Engineer: A phenylalanine on the target's C-terminal helix lies against both main helices of our minibinder. The target is an HTH marR-type domain-containing protein from Methanomicrobiales.

Target sequence: MDKTVESKAVDCLMEIIELYHNVLFLAERKTNTGIQELKLRLLIQLYEIPMLSMSQLGKLLYISKPHMTTLVDSLVIEGLIERHNDQNDRRVINISITQKGRKQLELFKEQMRNMIQNRISSLPEGDLRALCRSGEKFIEIVSKVH

Starting binder: QSNFLFSFLSDFFYNLAPDVLDEVKEKTGDPELHREVKSLLSEIFYNLFKPFGDDELVYEFEEFLEEF

Analyst: That is target F138, met by binder L16, V20, V37, L40, L41 and I44. All structures and binding effects here are computed predictions, not experimental findings.

Engineer: What do the binder mutations F6->P, I44->M and D54->E do?

Analyst: Together they are predicted to be neutral, so the start remains the incumbent. Methionine reaches target I16 and glutamate keeps the salt bridge to target R119, but proline nearly loses R119, and binder F4 and L5 leave target F108. Gains and losses may cancel.

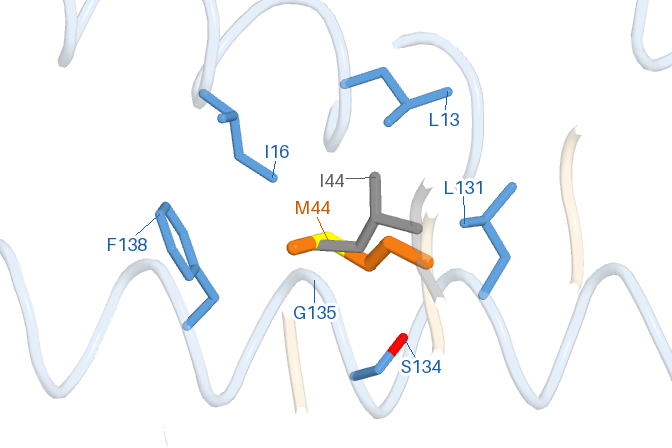
I44->M near target I16 and F138, with the old side chain gray, the new orange and target residues blue. Throughout, dashed lines are the polar contacts of just the one model drawn; a bond that most other predictions lack is treated as absent in the text.

Engineer: And V24->A with L40->R?

Analyst: This variant is a far poorer predicted binder, with no reliable placement. Binder V24 touched target V145, while binder L40 lay against target S134, K137 and F138. Arginine may suit neither the lysine nor the ring.

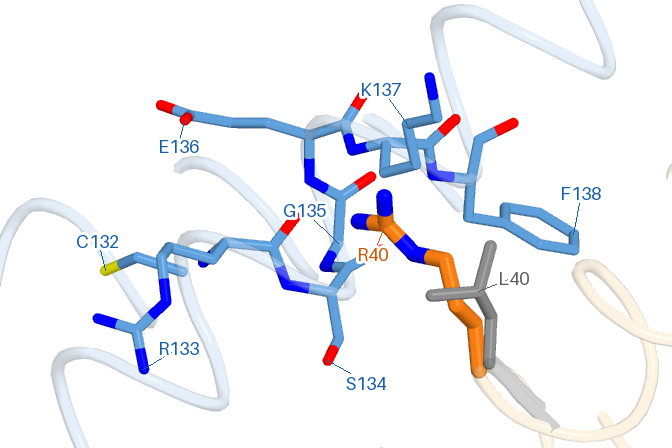
L40->R, overlaid on the earlier pose, near target K137 and F138.

Engineer: V20->E, F49->Y and F52->K?

Analyst: They are predicted to be strongly deleterious, leaving the binding mode uncertain. Valine met target F25 and F138, and both phenylalanines met target R119. Burying glutamate among aromatic rings is a plausible cost.

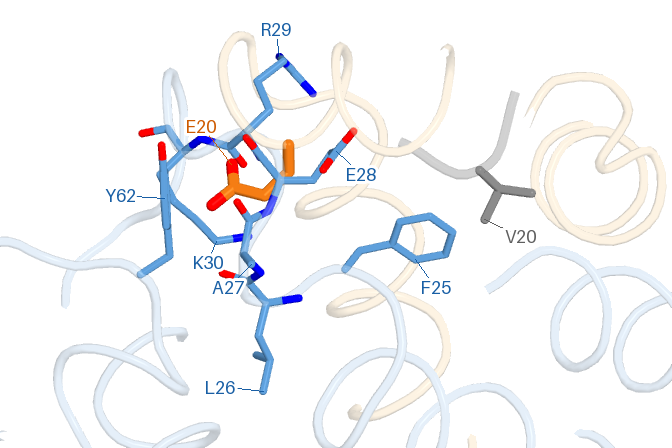
V20->E, overlaid on the earlier pose, near target F25 and R29.

Engineer: What about D19->W, I44->L and D54->Y?

Analyst: That gives a much poorer predicted binder. Position 19 trades its hydrogen bond to target Y20 and salt bridge to R29 for contact with A27. Leucine exchanges target L131 for I16, and tyrosine forfeits the R119 bridge. The lost polar pairings may contribute.

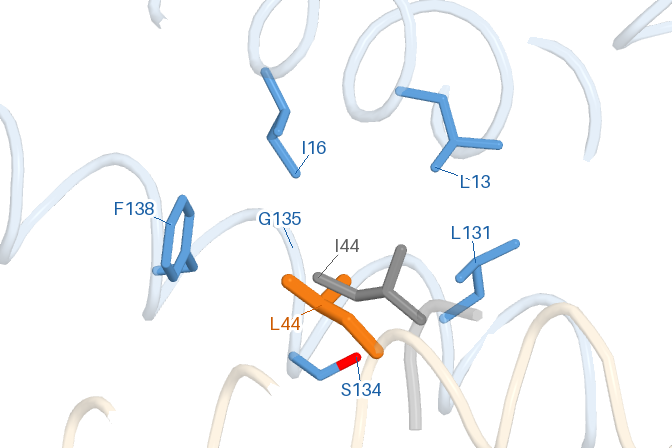
I44->L among target I16, L131 and F138.

Engineer: F8->W, V20->A and L40->N?

Analyst: The set is predicted to be strongly deleterious, and no convincing complex emerges. Binder F8 touched target L40, F108 and M112. Binder V20 and L40 both covered target F138, which smaller or polar replacements probably do less well.

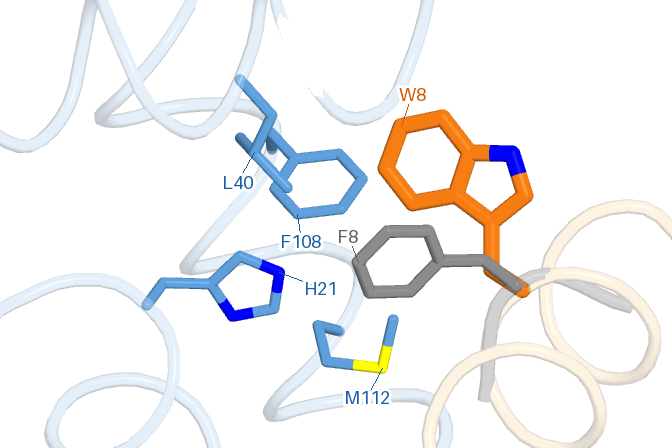
F8->W, overlaid on the earlier pose, near target F108 and M112.

Engineer: And F8->W with N47->F?

Analyst: This is a better predicted binder and becomes the incumbent. Tryptophan keeps the old contacts, adds target I17 and H21, and hydrogen-bonds to E37, which a phenylalanine ring cannot do. Position 47 extends from target L131 to D127 and A130. Either mutation could be responsible, though the previous loss now seems more attributable to positions 20 and 40.

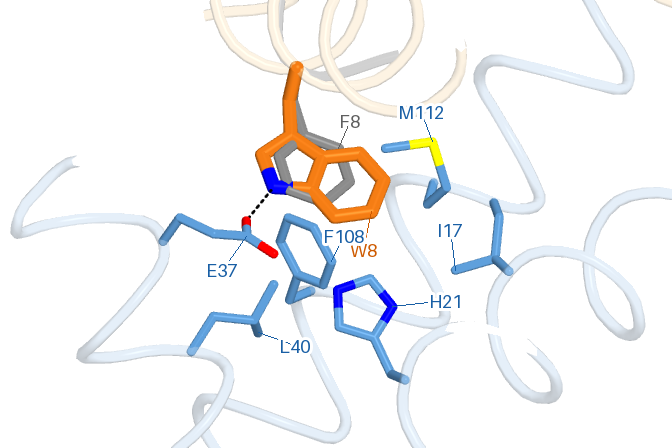
F8->W among target I17, H21, E37 and F108.

Engineer: How do W8->R, D19->M and F49->Q fare?

Analyst: They are predicted to be neutral and are not kept. The binder shifts: arginine leaves tryptophan's pocket for target L24 and salt bridges with E28 and E37, while methionine swaps target Y20 for V23. Position 49 still only grazes target R119. The new bridges may offset lost packing.

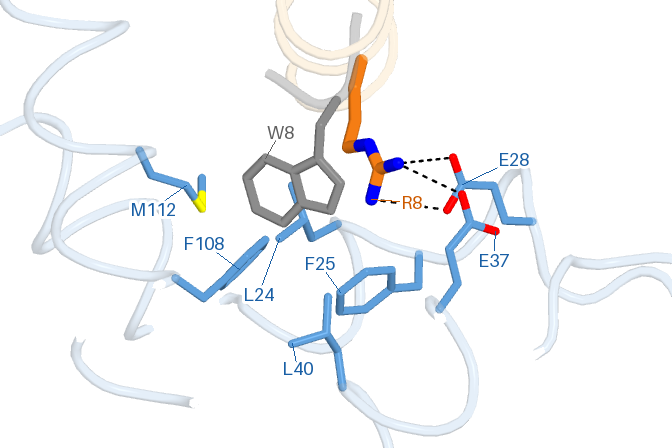
W8->R near target L24, E28 and E37.

Engineer: L5->E, L41->R and F47->R?

Analyst: A far poorer predicted binder results, without a dependable pose. Binder L5 lay against target F108, Q111, M112 and M115, L41 against target F138, and F47 against target L131. These largely oily surfaces probably disfavor charges.

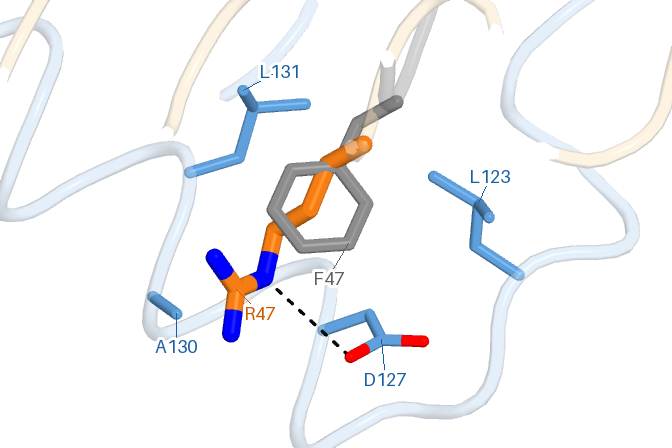
F47->R near target D127, A130 and L131.

Engineer: What of F47->Y, L48->Q and F49->H?

Analyst: They are predicted to be highly deleterious, and the binder cannot be placed with confidence. Its L48 touched target L13 and made a backbone hydrogen bond with R119, F47 covered target L131, and F49 hardly participated. Added polarity may weaken this patch.

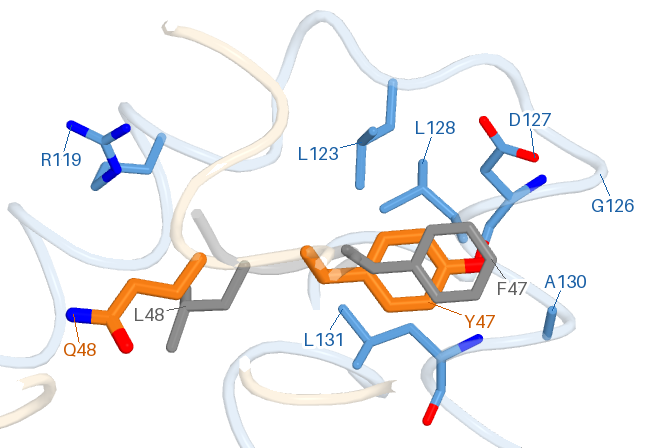
L48->Q and F47->Y, overlaid on the earlier pose, near target R119 and L131.

Engineer: F12->Q, E36->R and F52->L?

Analyst: This variant is a much poorer predicted binder, with its position unresolved. Binder F12 sat among target I16, I17, Y20 and H21, while E36 met target I141 and F52 target R119. Losing the enclosed ring at 12 is a likely cause, though not an isolated one.

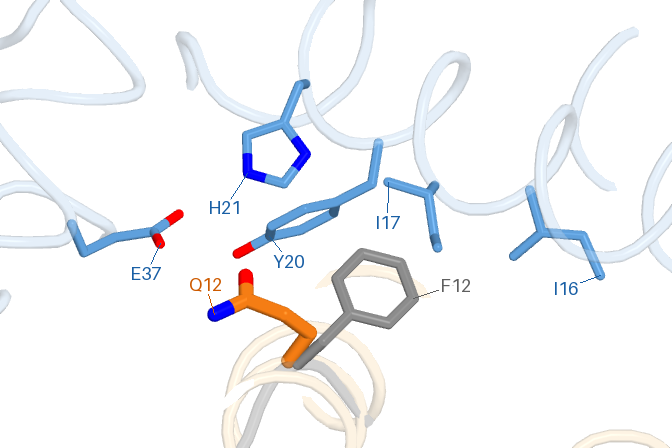
F12->Q, overlaid on the earlier pose, near target I16, I17 and Y20.

Engineer: What about N15->D, E23->M and I44->M?

Analyst: They are predicted to be beneficial, and all enter the incumbent. Aspartate keeps asparagine's contact with target Y20 and adds salt bridges to K30 and R41, despite nearby E37. Position 23 trades a hydrogen bond to target H146 for packing against V142, V145 and H146. Binder M44 gains target I16, as it did in an earlier neutral variant. Charge pairing and wider nonpolar contact may both help.

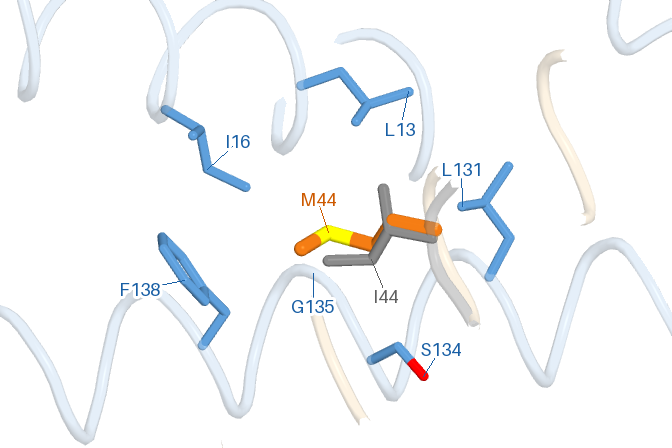
I44->M among target I16, L131 and F138.

Engineer: V24->I and F52->N?

Analyst: The pair is predicted to be neutral, so the incumbent stays. Isoleucine rests on target V145, which valine by now only brushes, and asparagine maintains contact with target R119. A ring at 52 seems dispensable.

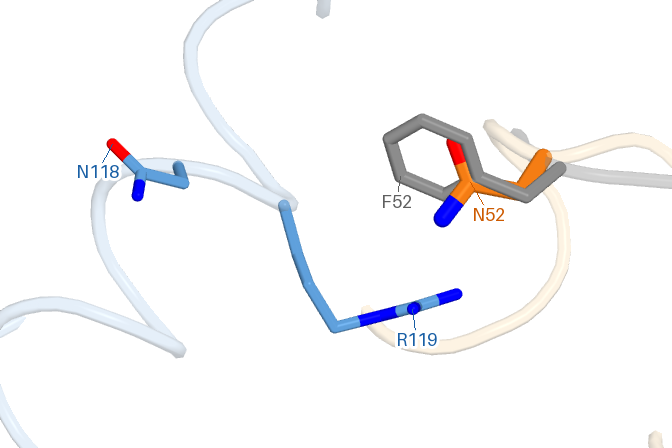
F52->N beside target N118 and R119.

Engineer: And F12->L with E43->H?

Analyst: That makes a far poorer predicted binder. Leucine retains target I17 and Y20 but loses I16 and H21, and histidine drops the hydrogen bond to target S134. Binder D15 also loses its bridge to target R41. Hydrophobicity alone may not suffice at 12, although histidine could share the blame.

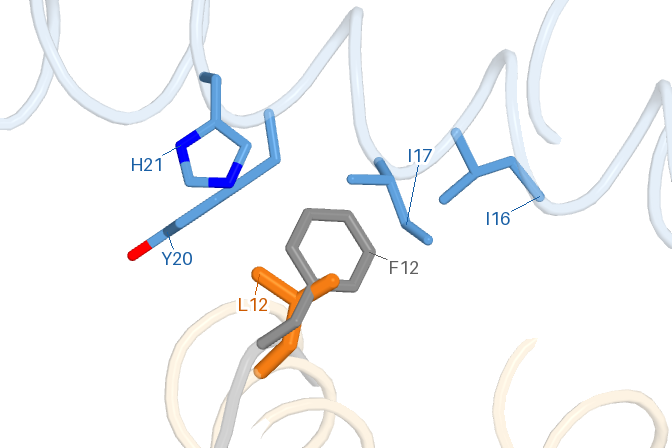
F12->L among target I16, I17, Y20 and H21.

Engineer: D15->E and L16->R?

Analyst: These are predicted to be strongly deleterious. Glutamate keeps the charge but none of aspartate's stable contacts. Arginine leaves target F138 and pairs with target E37, close to target R41's positive charge, possibly disrupting the network that binder D15 used.

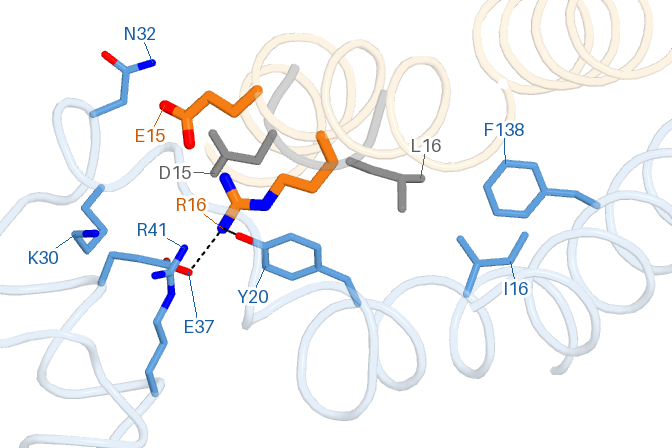
L16->R and D15->E near target K30, E37 and R41.

Engineer: How about V20->Y and M44->F?

Analyst: The variant is a poorer predicted binder. Tyrosine keeps target F138 and adds target I16, Y20, L24 and V142, with hydrogen bonds to the backbone, while phenylalanine adds target L13 and G135. However, binder F12 loses target I16, and D15 loses packing against target Y20 and K30. The extra bulk may displace its neighbors.

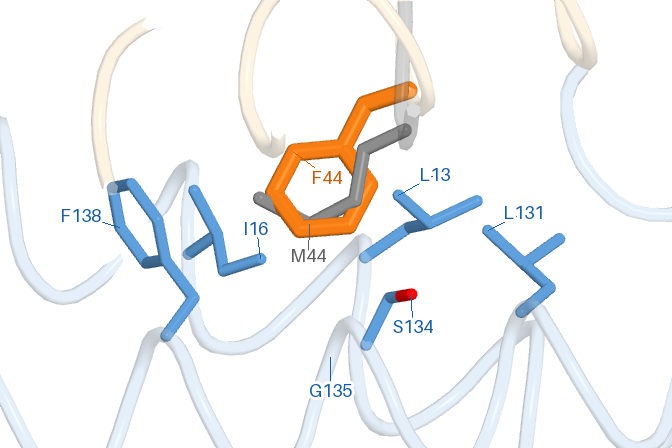
M44->F among target L13, I16 and F138.

Engineer: E36->K with L40->T?

Analyst: They are predicted to be severely deleterious, yielding no trustworthy complex. Binder E36 touched target I141, and binder L40 spanned target S134, K137 and F138. Threonine may cover that surface poorly, and lysine could repel K137.

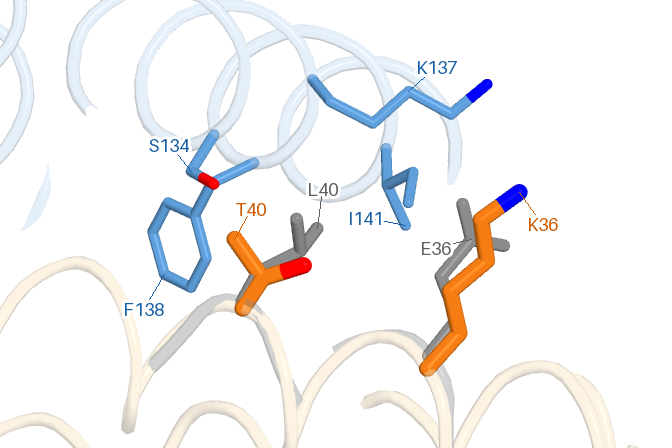
L40->T and E36->K, overlaid on the earlier pose, near target K137, F138 and I141.

Engineer: D19->P, K27->M and L48->V?

Analyst: This is a much poorer predicted binder, with no settled orientation. Binder D19 bonded to target Y20 and K30, K27 touched target V145, and L48 met target L13 and R119. Proline removes the carboxylate and may distort the first helix.

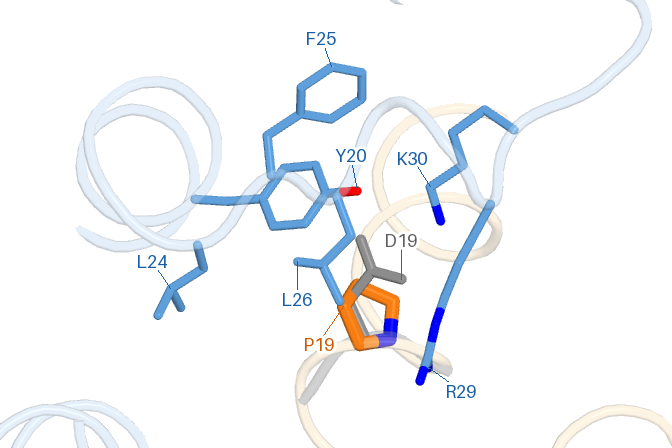
D19->P, overlaid on the earlier pose, near target Y20 and K30.

Engineer: What do L5->F, L41->H and L48->H give?

Analyst: They are predicted to be highly deleterious, and the placement is unreliable. The leucines met the target's M112 patch, F138 and L13, respectively. Rigid rings, polar in histidine's case, may fit those surfaces badly.

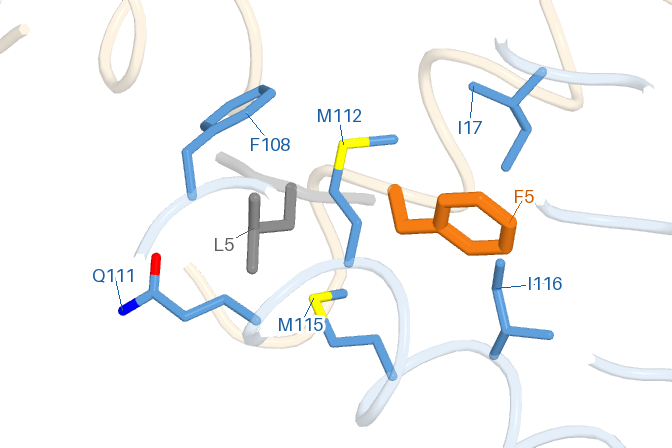
L5->F near target F108, M112 and M115.

Engineer: D22->K, F52->N and D54->F?

Analyst: The combination is predicted to be neutral and is not retained. Lysine replaces a salt bridge to target R29 with a like-charge contact, asparagine scarcely reaches target R119, and phenylalanine lies against R119 instead of bridging to it. Binder P51 gains a backbone hydrogen bond there, but the contacts don't fully explain the tolerance.

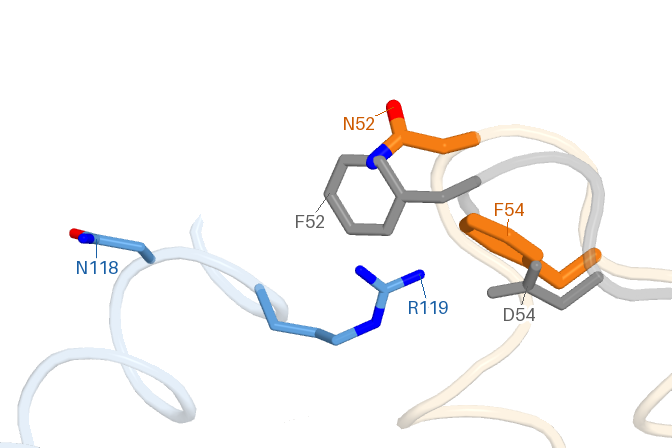
F52->N and D54->F beside target N118 and R119.

Engineer: Which design is best overall?

Analyst: The incumbent carrying F8->W, N15->D, E23->M, I44->M and N47->F. It is a far better predicted binder than the start, with a confidently modelled interface.

Its sequence is: QSNFLFSWLSDFFYDLAPDVLDMVKEKTGDPELHREVKSLLSEMFYFLFKPFGDDELVYEFEEFLEEF

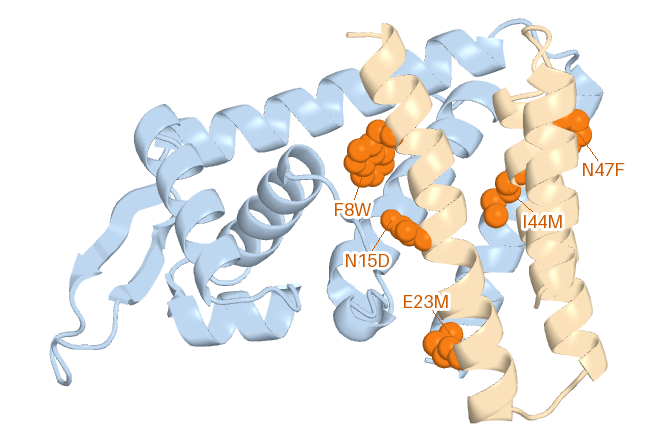
The final complex, with the target pale blue, the binder pale orange and side chains changed from the start as orange spheres.

Engineer: So what does this target want from a binder?

Analyst: The predictions favor a fitted hydrophobic face, though grouped mutations make each preference an inference. Binder L16, V20, L40, L41 and M44 supply aliphatic side chains around target F138, while binder L5 and L48 cover target M112 and L13. Aromatic rings suit binder positions 8, 12 and 47, and methionine suits 23, by target V142 and V145. At the rim, aspartates at 15 and 19 complement the target's K30 and R41 patch, and binder E43 hydrogen-bonds to target S134.

The predictions disfavor charged or polar replacements around target F138, extra bulk at both 20 and 44, losing the ring at 12, and proline in the middle of the first helix. Binder positions 22, 52 and 54 appear more forgiving.